# Shaping an antibody against the RsbRA STAS domain

The target is the STAS domain of RsbRA, an RsbT co-antagonist protein from Bacillus subtilis. The site spans its C-terminal helix, the preceding loop and nearby strands.

Target sequence: SAPLIPVFENITVMPLVGTIDTERAKRIMENLLNGVVKHRSQVVLIDITGVPVVDTMVAHHIIQASEAVRLVGAKCLLAGIRPEIAQTIVNLGIDLSQVITKNTLQKGIQTALEMT

Starting antibody Fv: VH: QVQLVQSGAEVKKPGASVKVSCKASGYSDTDYFTHWVRQAPGQGLEWMGRIFLKSGYTKYAPRLQDRVTMTRDTSTSTVYMELSSLRSEDTAVYYCARVDDDGKQYWGQGTTVTVSS VL: DVVMTQSPLSLPVTLGQPASISCKSSQSLLIRFGLNLLNWFQQRPGQSPRRLIYEASKLDSGVPDRFSGSGSGTDFTLKISRVEAEDVGVYYCMQILYTPQTFGQGTRLEIK

Here is the predicted structure of the unmutated complex.
């Protein structure tokens, strides 16, 4: 499972590495929501730098995670969108306009700091 | 590629309000903060606050929070800073600034606000 | 508020010679993932500020490589390897970790 790592006061990062299938996505969601409550996160970053493939299933789970985090009272950012992944998202017609996105973890962390 | 264009100079009396605009031209998304920074004549820089274009979320410097309001219009990529109950010490050049996803920081040209009796 | 202290406040330099500016923060600016939330700005006479360095050591786009930044935690340095006439202006460090974000007092660089 992917842990939430505290970065700074109420900001946590969930680094995702490797392939995400349906079973792993369920565990990621559970860990995400529990970690947000446990750490009293105001902002959570989902870092996909280490995710090799983003298809429609992975994108759907990211959107669901963002919505779930919002419902428990935190903001959610997607970070680490490499150029080849961004191209894939566009080519697949995936709409992430409702999700705040940043191309690197560092830019994501900066944005998160400014949201607290 | 992005240019921040601010509204023109203002002369105000103490107790009045001023509203300065900052419009982004060129391609721009909404996943960024715009910051406001001011500089009194011959002085250093003072951070006033920030606004997130997408949601309108704001954070203000505590010593100004009772008098400053920041708003935005996403359809025109414009942010506004309004400072009320003006005093002579509010005389300054007011700048907007932001960082785009290309990593560059952009600054507006500055707006001179003069508060005099 | 986090206090940012620059030294020197006035820096006369001979053209072609190096320059160094110190910035000290009253609180550590280092957070997880090795990030130092410290920026350096240049303000040429009559112009808006311009960011030179972000994350303490990363050069902004279009900034000449004679500029460099170093340091971590509370102590930071901006260096210019060979000062040119266009480098005249005031230099500010800025911490961006804590609210309110705060600047140093500025260092005025002049050609002597």

Numbering runs sequentially along each chain, and antibody residues are marked VH or VL. Every structure here, and every gain, loss or tie, is computed rather than measured. Each round modifies the incumbent, the best design so far.

## Round 1

Does VH D31→N/S55→D/K104→N strengthen the antibody's hold on the target?

Prediction: No, binding stays roughly where it was.

VH N31, in CDR-H1, still rests against target I100 but loses the hydrogen bond to the T101 backbone. VH D55, in CDR-H2, gains a salt bridge to target K75, while VH position 104 makes no lasting contact either way. Gain and loss may cancel. The starting design stays.

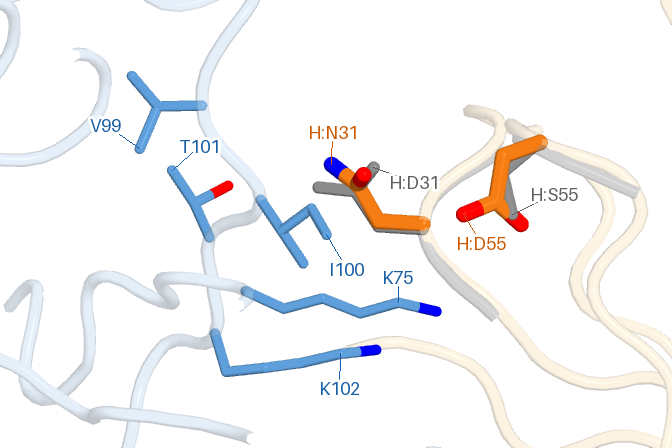
VH D31→N/S55→D is shown with old side chains in gray, new ones in orange, and target residues, including K75, I100 and T101, in blue. Each close-up shows one of several predicted models, with close polar atoms joined by dashes; some don't hold up in repeat predictions, and the text doesn't count them.

## Round 2

Is VH D31→N/K54→R likely to harm binding?

Prediction: No, it is likely neutral.

In CDR-H2, VH K54 hydrogen-bonds to the target S97 backbone. Arginine, with its broader tip, also bonds to the target V99 backbone and lies against I100. However, VH N31 again loses the target T101 bond, and some contacts elsewhere lapse, perhaps offsetting the gain. Neither change is kept.

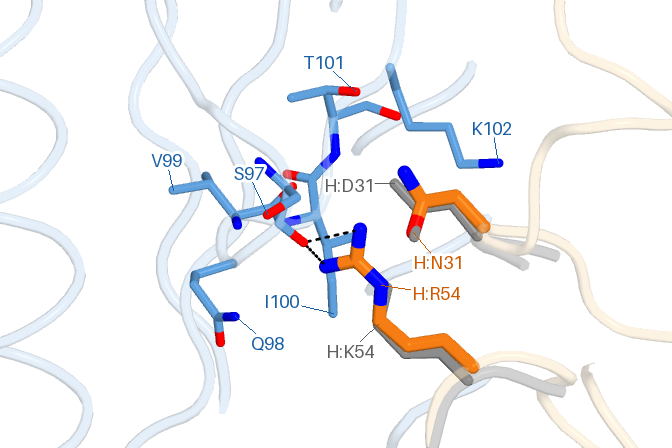
VH D31→N/K54→R appears beside target residues S97 through K102.

## Round 3

Does VH D31→N/Y32→E/K54→R bring stronger binding than the incumbent's?

Prediction: Yes, stronger binding results.

VH Y32 only grazes target K102, whereas glutamate forms a salt bridge with it. VH R54 repeats its round 2 contacts, and VH N31 now bonds to both the backbone and side chain of target T101. Only VH Y32→E separates this design from round 2, so it makes the difference in this setting, plausibly through charge pairing. All three changes carry forward.

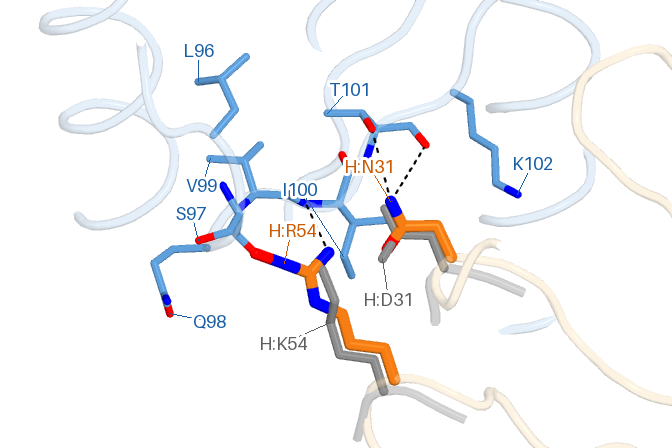
VH D31→N/K54→R is drawn with target residues L96 through K102.

## Round 4

Does VH N31→S with VL I31→M/E55→L tighten the hold on the target?

Prediction: No, binding gets far weaker.

In the incumbent, VH N31 engages target I100, T101 and K102, VL I31 meets target F8, and VL E55 meets target Q106. The variant cannot be placed reliably on the target, so its contacts cannot explain the loss. The incumbent stays.

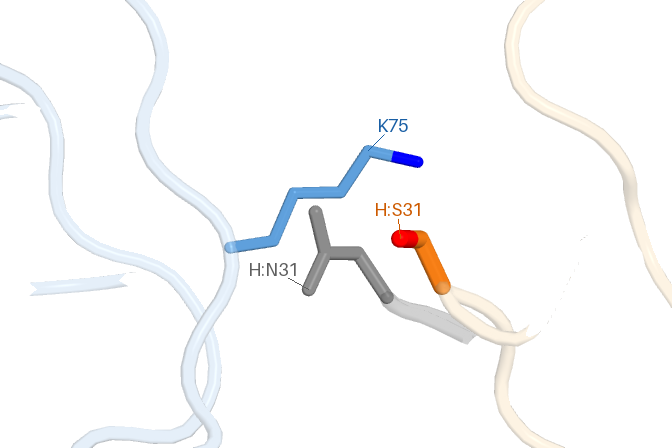
VH N31→S is shown with target K75, the earlier binder overlaid on the new pose.

## Round 5

Is VH N31→F with VL R32→P/Q101→R likely to harm binding?

Prediction: Yes, it is likely very harmful.

Beforehand, VH N31 hydrogen-bonds to target T101, VL R32 to the target P6 backbone, and VL Q101 to target E114. Phenylalanine lacks a polar side chain and proline constrains a loop, but with no dependable model of the new complex these are only possible causes. Nothing is kept.

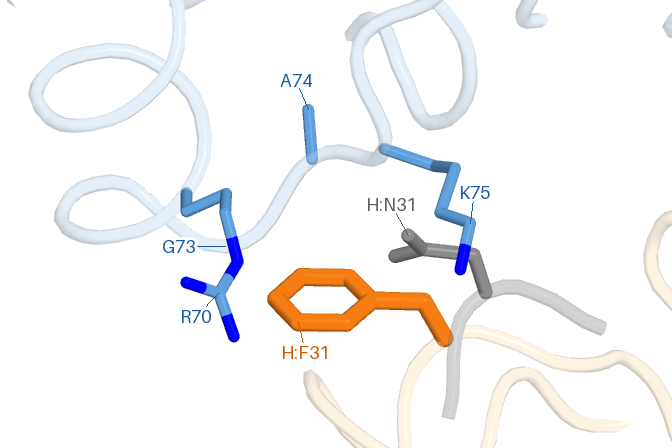
VH N31→F is shown with target R70, G73, A74 and K75, the earlier binder overlaid on the new pose.

## Round 6

Does VH G103→N with VL N36→Q/Q101→D give stronger binding than the incumbent's?

Prediction: Yes, binding strengthens.

VH position 103, in CDR-H3, trades a faint contact with target K107 for one with Q110. VL position 36 has no stable contact before or after, and VL D101 gives up the bond to target E114. Meanwhile, VH D101 and D102 gain hydrogen bonds to target N103, suggesting an indirect benefit through loop shape. The changes carry forward together, none individually credited.

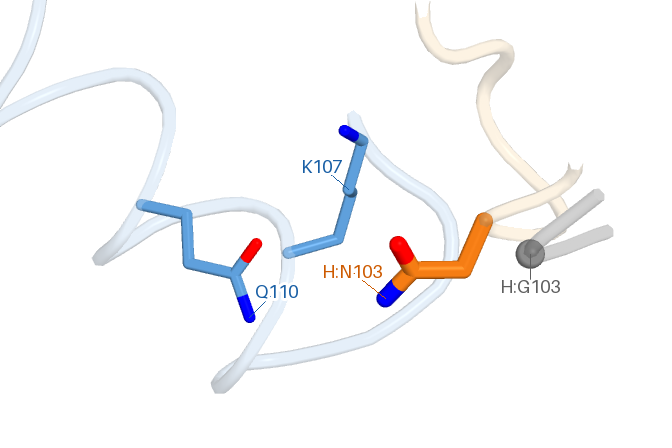
VH G103→N appears with target K107 and Q110.

## Round 7

Does VH K59→Q with VL I31→Y/R32→W strengthen the antibody's grip?

Prediction: No, binding weakens greatly.

VH K59 only brushes target T116, but VL I31 and R32, in CDR-L1, together cover target I5, V7 and F8. Two large rings may crowd this strand, though the variant's placement is too uncertain to tell. The incumbent stands.

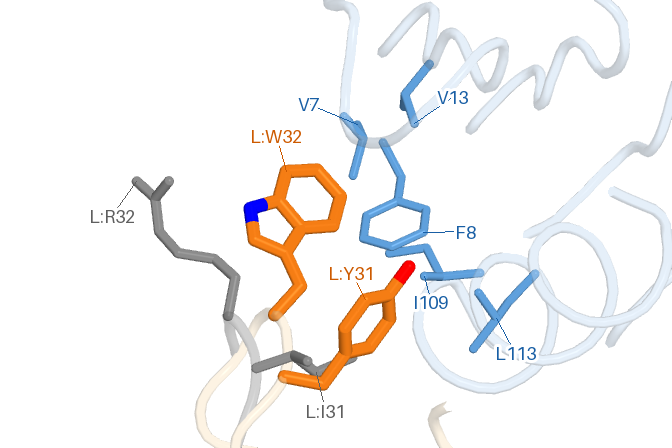
VL I31→Y/R32→W is shown with target V7, F8, V13, I109 and L113, the earlier binder overlaid on the new pose.

## Round 8

Is VH F33→K/F52→Y likely to hurt binding?

Prediction: Yes, it is likely to hurt severely.

Both phenylalanines lie against target M115, and VH F52 also meets target I100. Their replacements converge on target E114, lysine through a salt bridge and tyrosine through a hydrogen bond. The antibody shifts, and VH N31 loses target I100 and K102. The new polar links apparently cannot replace the hydrophobic packing. Both changes are dropped.

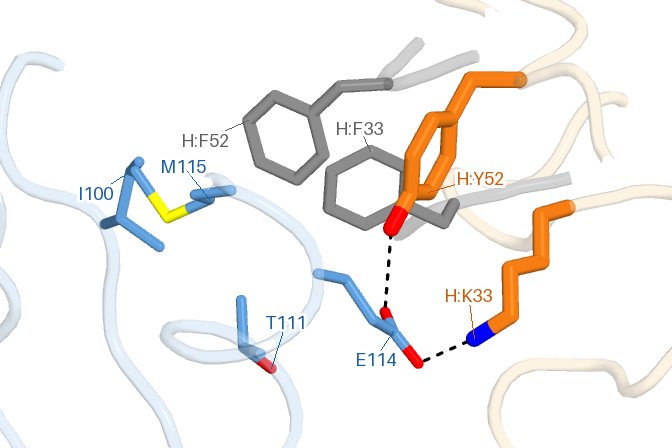
VH F33→K/F52→Y is drawn with target I100, T111, E114 and M115.

## Round 9

Does VH N31→W with VL Y98→W improve on the incumbent's binding?

Prediction: No, binding weakens.

VL position 98, in CDR-L3, contacts target F8 with either ring. VH W31 adds target V99 to its contacts, but VH R54 loses target I100 and the Q98 backbone. The bulky indole may displace this neighbor, although neither change is tested alone. The incumbent stays.

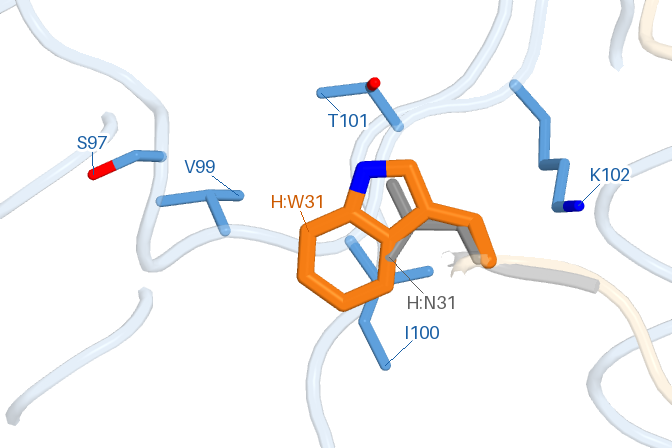
VH N31→W appears beside target S97 and V99 through K102.

## Round 10

Does VH T34→V/S55→D strengthen the hold on the target?

Prediction: Yes, it strengthens binding slightly.

Neither position contacts the target consistently, before or after, and the round 1 salt bridge between VH D55 and target K75 does not recur. The contacts leave this small gain unexplained. Both changes enter the incumbent.

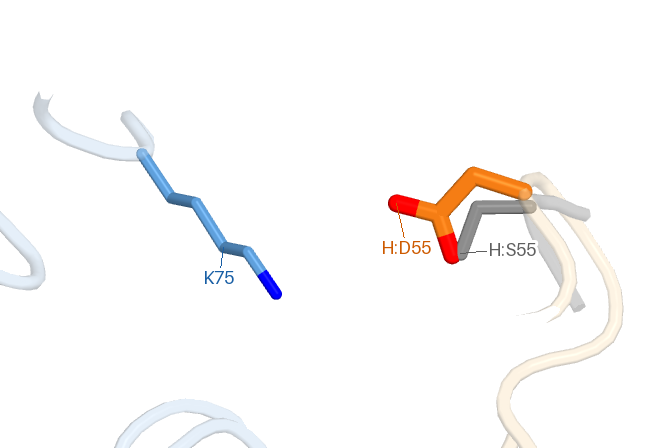
VH S55→D is shown with target K75.

## Round 11

Is VH N31→D/E32→Y/R54→K likely to harm binding?

Prediction: Yes, it is likely harmful.

This reverses round 3. VH D31 recovers the bond to the target T101 backbone, but VH K54 lacks arginine's contacts with target Q98 and I100. VH position 32 only grazes target K102 as either residue, so a persistent salt bridge there cannot account for the trio's value. The reversal is discarded.

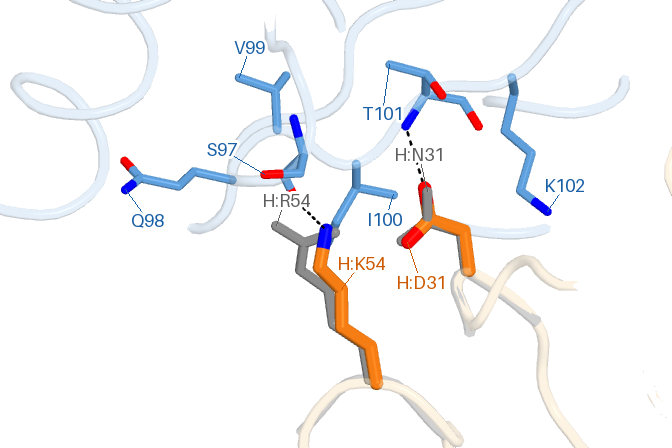
VH N31→D/R54→K is drawn along target residues S97 through K102.

## Round 12

Does VH N31→W/H35→N bring stronger binding than the incumbent's?

Prediction: No, binding weakens sharply.

VH W31 spreads from target I100 onto V99 and T101, and VH R54 again loses target Q98 and I100. The shorter VH N35 loses histidine's hydrogen bond to target E114, and VH R50 loses its bond to that residue's backbone. Disturbing both areas may explain the size of the drop. Neither change is kept.

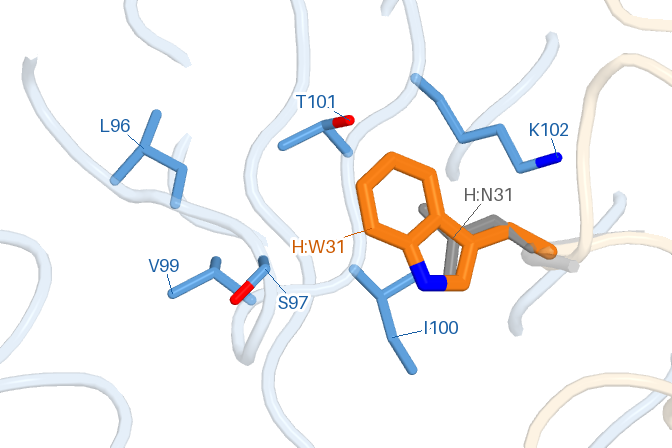
VH N31→W appears with target L96, S97 and V99 through K102.

## Round 13

Does VH D55→Y/V99→Y tighten the antibody's grip?

Prediction: No, binding gets weaker.

VH Y55 newly reaches target I100, while VH R54 loses it, suggesting competition for one surface. VH Y99, in CDR-H3, loses valine's faint contact with target K107, and the bond from VH H35 to target E114 disappears. The incumbent holds.

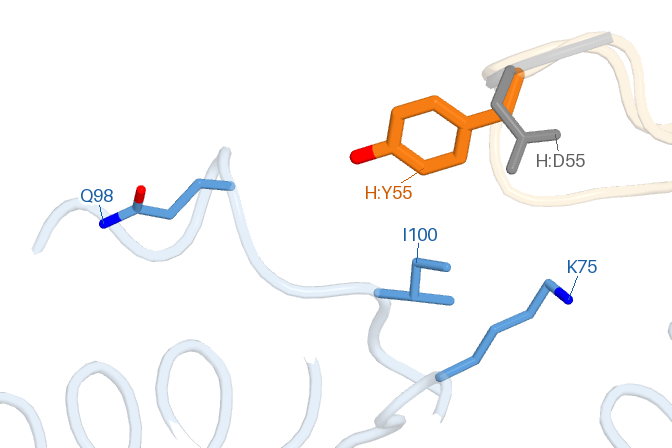
VH D55→Y is shown with target K75, Q98 and I100.

## Round 14

Is VH H35→R/V99→W with VL I31→W likely to damage binding?

Prediction: Yes, it is likely damaging.

VH R35 turns the hydrogen bond with target E114 into a salt bridge, and VL W31 extends from target F8 to I109 and L113. Yet VH W99 finds no stable partner, and VH R54 and D101 lose contacts along the target loop. The added bulk may cost more than the new contacts supply. Nothing carries forward.

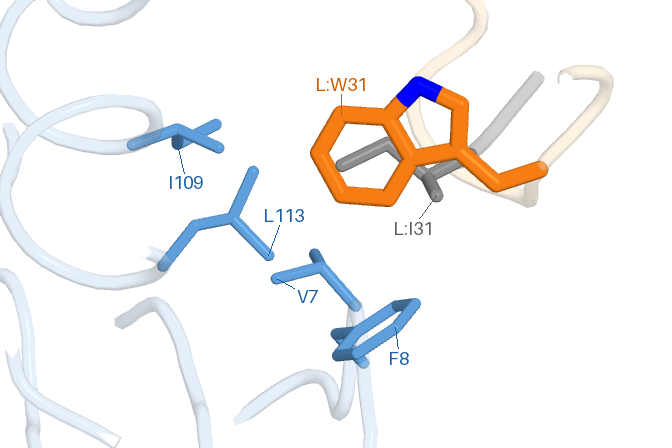
VL I31→W is drawn with target V7, F8, I109 and L113.

## Round 15

Does VH Y57→N with VL E55→L/L97→D give stronger binding than the incumbent's?

Prediction: No, binding is far weaker.

VH N57 loses tyrosine's packing and backbone bond with target M115. VL D97 scarcely reaches target F8 and L113, which leucine covers, and a charge probably suits that oily patch poorly. VL L55, in CDR-L2, sits more firmly against target Q106, apparently without compensating. The incumbent stays.

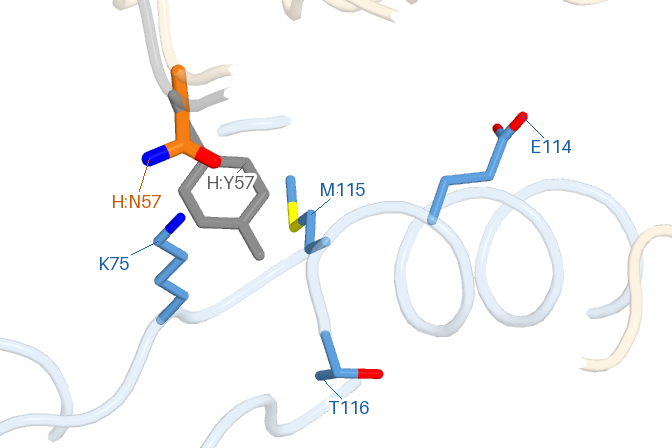
VH Y57→N appears with target K75, E114, M115 and T116.

## Round 16

Does VH T30→I/Y57→W/V99→D strengthen the hold on the target?

Prediction: No, binding is about unchanged.

VH position 30 remains without a lasting contact. VH W57 keeps a ring on target M115 and adds T116, but loses the backbone bond. VH D99 gains a salt bridge to target K107 and a hydrogen bond to Q110, while VH D101 and D102 lose bonds to the target N103 side chain. These exchanges may balance, and none is kept.

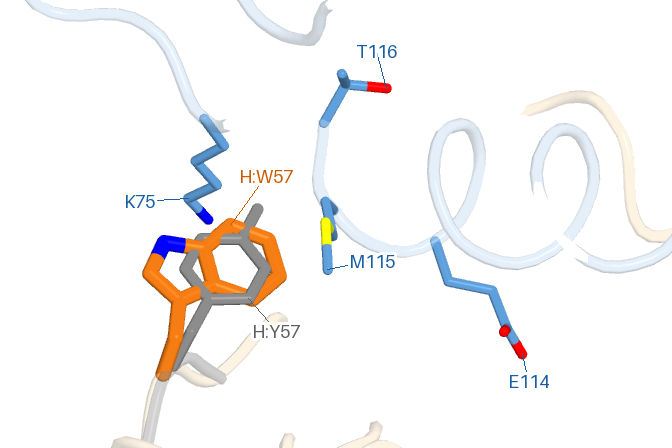
VH Y57→W is shown with target K75, E114, M115 and T116.

## Round 17

Is VH R50→Q with VL L37→N likely to harm binding?

Prediction: No, it is likely neutral.

VH Q50 loses arginine's packing against target E114 but preserves the backbone bond. VL N37 largely gives up leucine's contacts with target Q110 and L113. New contacts from VH K59 to target L113 and T116 may compensate. The incumbent remains.

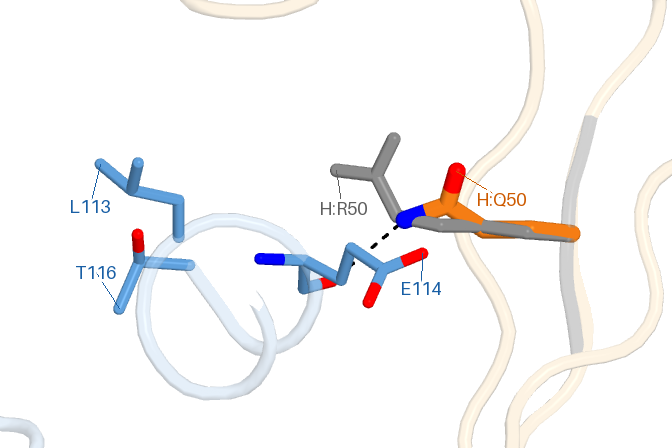
VH R50→Q is drawn with target L113, E114 and T116.

## The resulting design

The overall best is the round 10 design, predicted to bind far better than the start. It carries VH D31→N/Y32→E/T34→V/K54→R/S55→D/G103→N and VL N36→Q/Q101→D.

Its sequence: VH: QVQLVQSGAEVKKPGASVKVSCKASGYSDTNEFVHWVRQAPGQGLEWMGRIFLRDGYTKYAPRLQDRVTMTRDTSTSTVYMELSSLRSEDTAVYYCARVDDDNKQYWGQGTTVTVSS VL: DVVMTQSPLSLPVTLGQPASISCKSSQSLLIRFGLQLLNWFQQRPGQSPRRLIYEASKLDSGVPDRFSGSGSGTDFTLKISRVEAEDVGVYYCMQILYTPDTFGQGTRLEIK

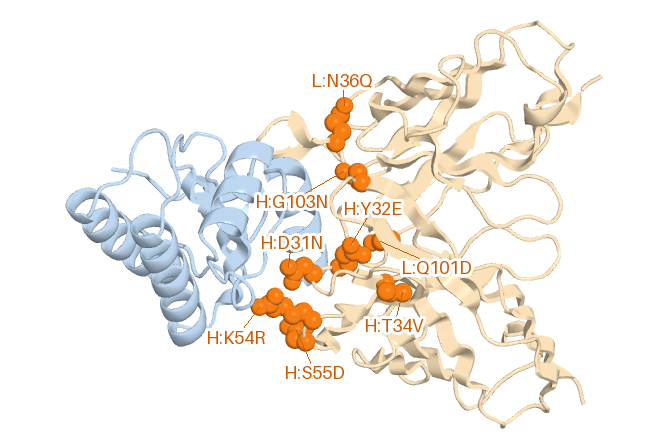
The whole complex shows the target in pale blue, the antibody in pale orange, and side chains that differ from the start as orange spheres.

## What this target wants

The predictions favor hydrophobic cover on two patches. Aromatic VH F33, F52 and Y57 surround target M115, with tryptophan apparently tolerated at VH 57. VL I31, L97 and Y98 meet target F8, while VL F33, never varied, covers the adjoining strands and helix.

Along the target loop, they favor polar partners: compact VH N31 at target I100 and K102, VH R54 at the target S97 and Q98 backbone, and VH D101 and D102 at target N103. Glutamate at VH 32, near target K102, has the clearest individual support, although its salt bridge comes and goes. Target E114 takes hydrogen bonds from VH H35 and R50, with glutamine a plausible substitute for the arginine.

The predictions disfavor combinations that put large rings at VH 31, VH 99 or VL 31, replace VH H35, or introduce charge at VH 33 or VL 97. Because these changes come in groups, each warning is an inference. Overall, the predictions favor preserving the existing packing over adding contacts that disturb it.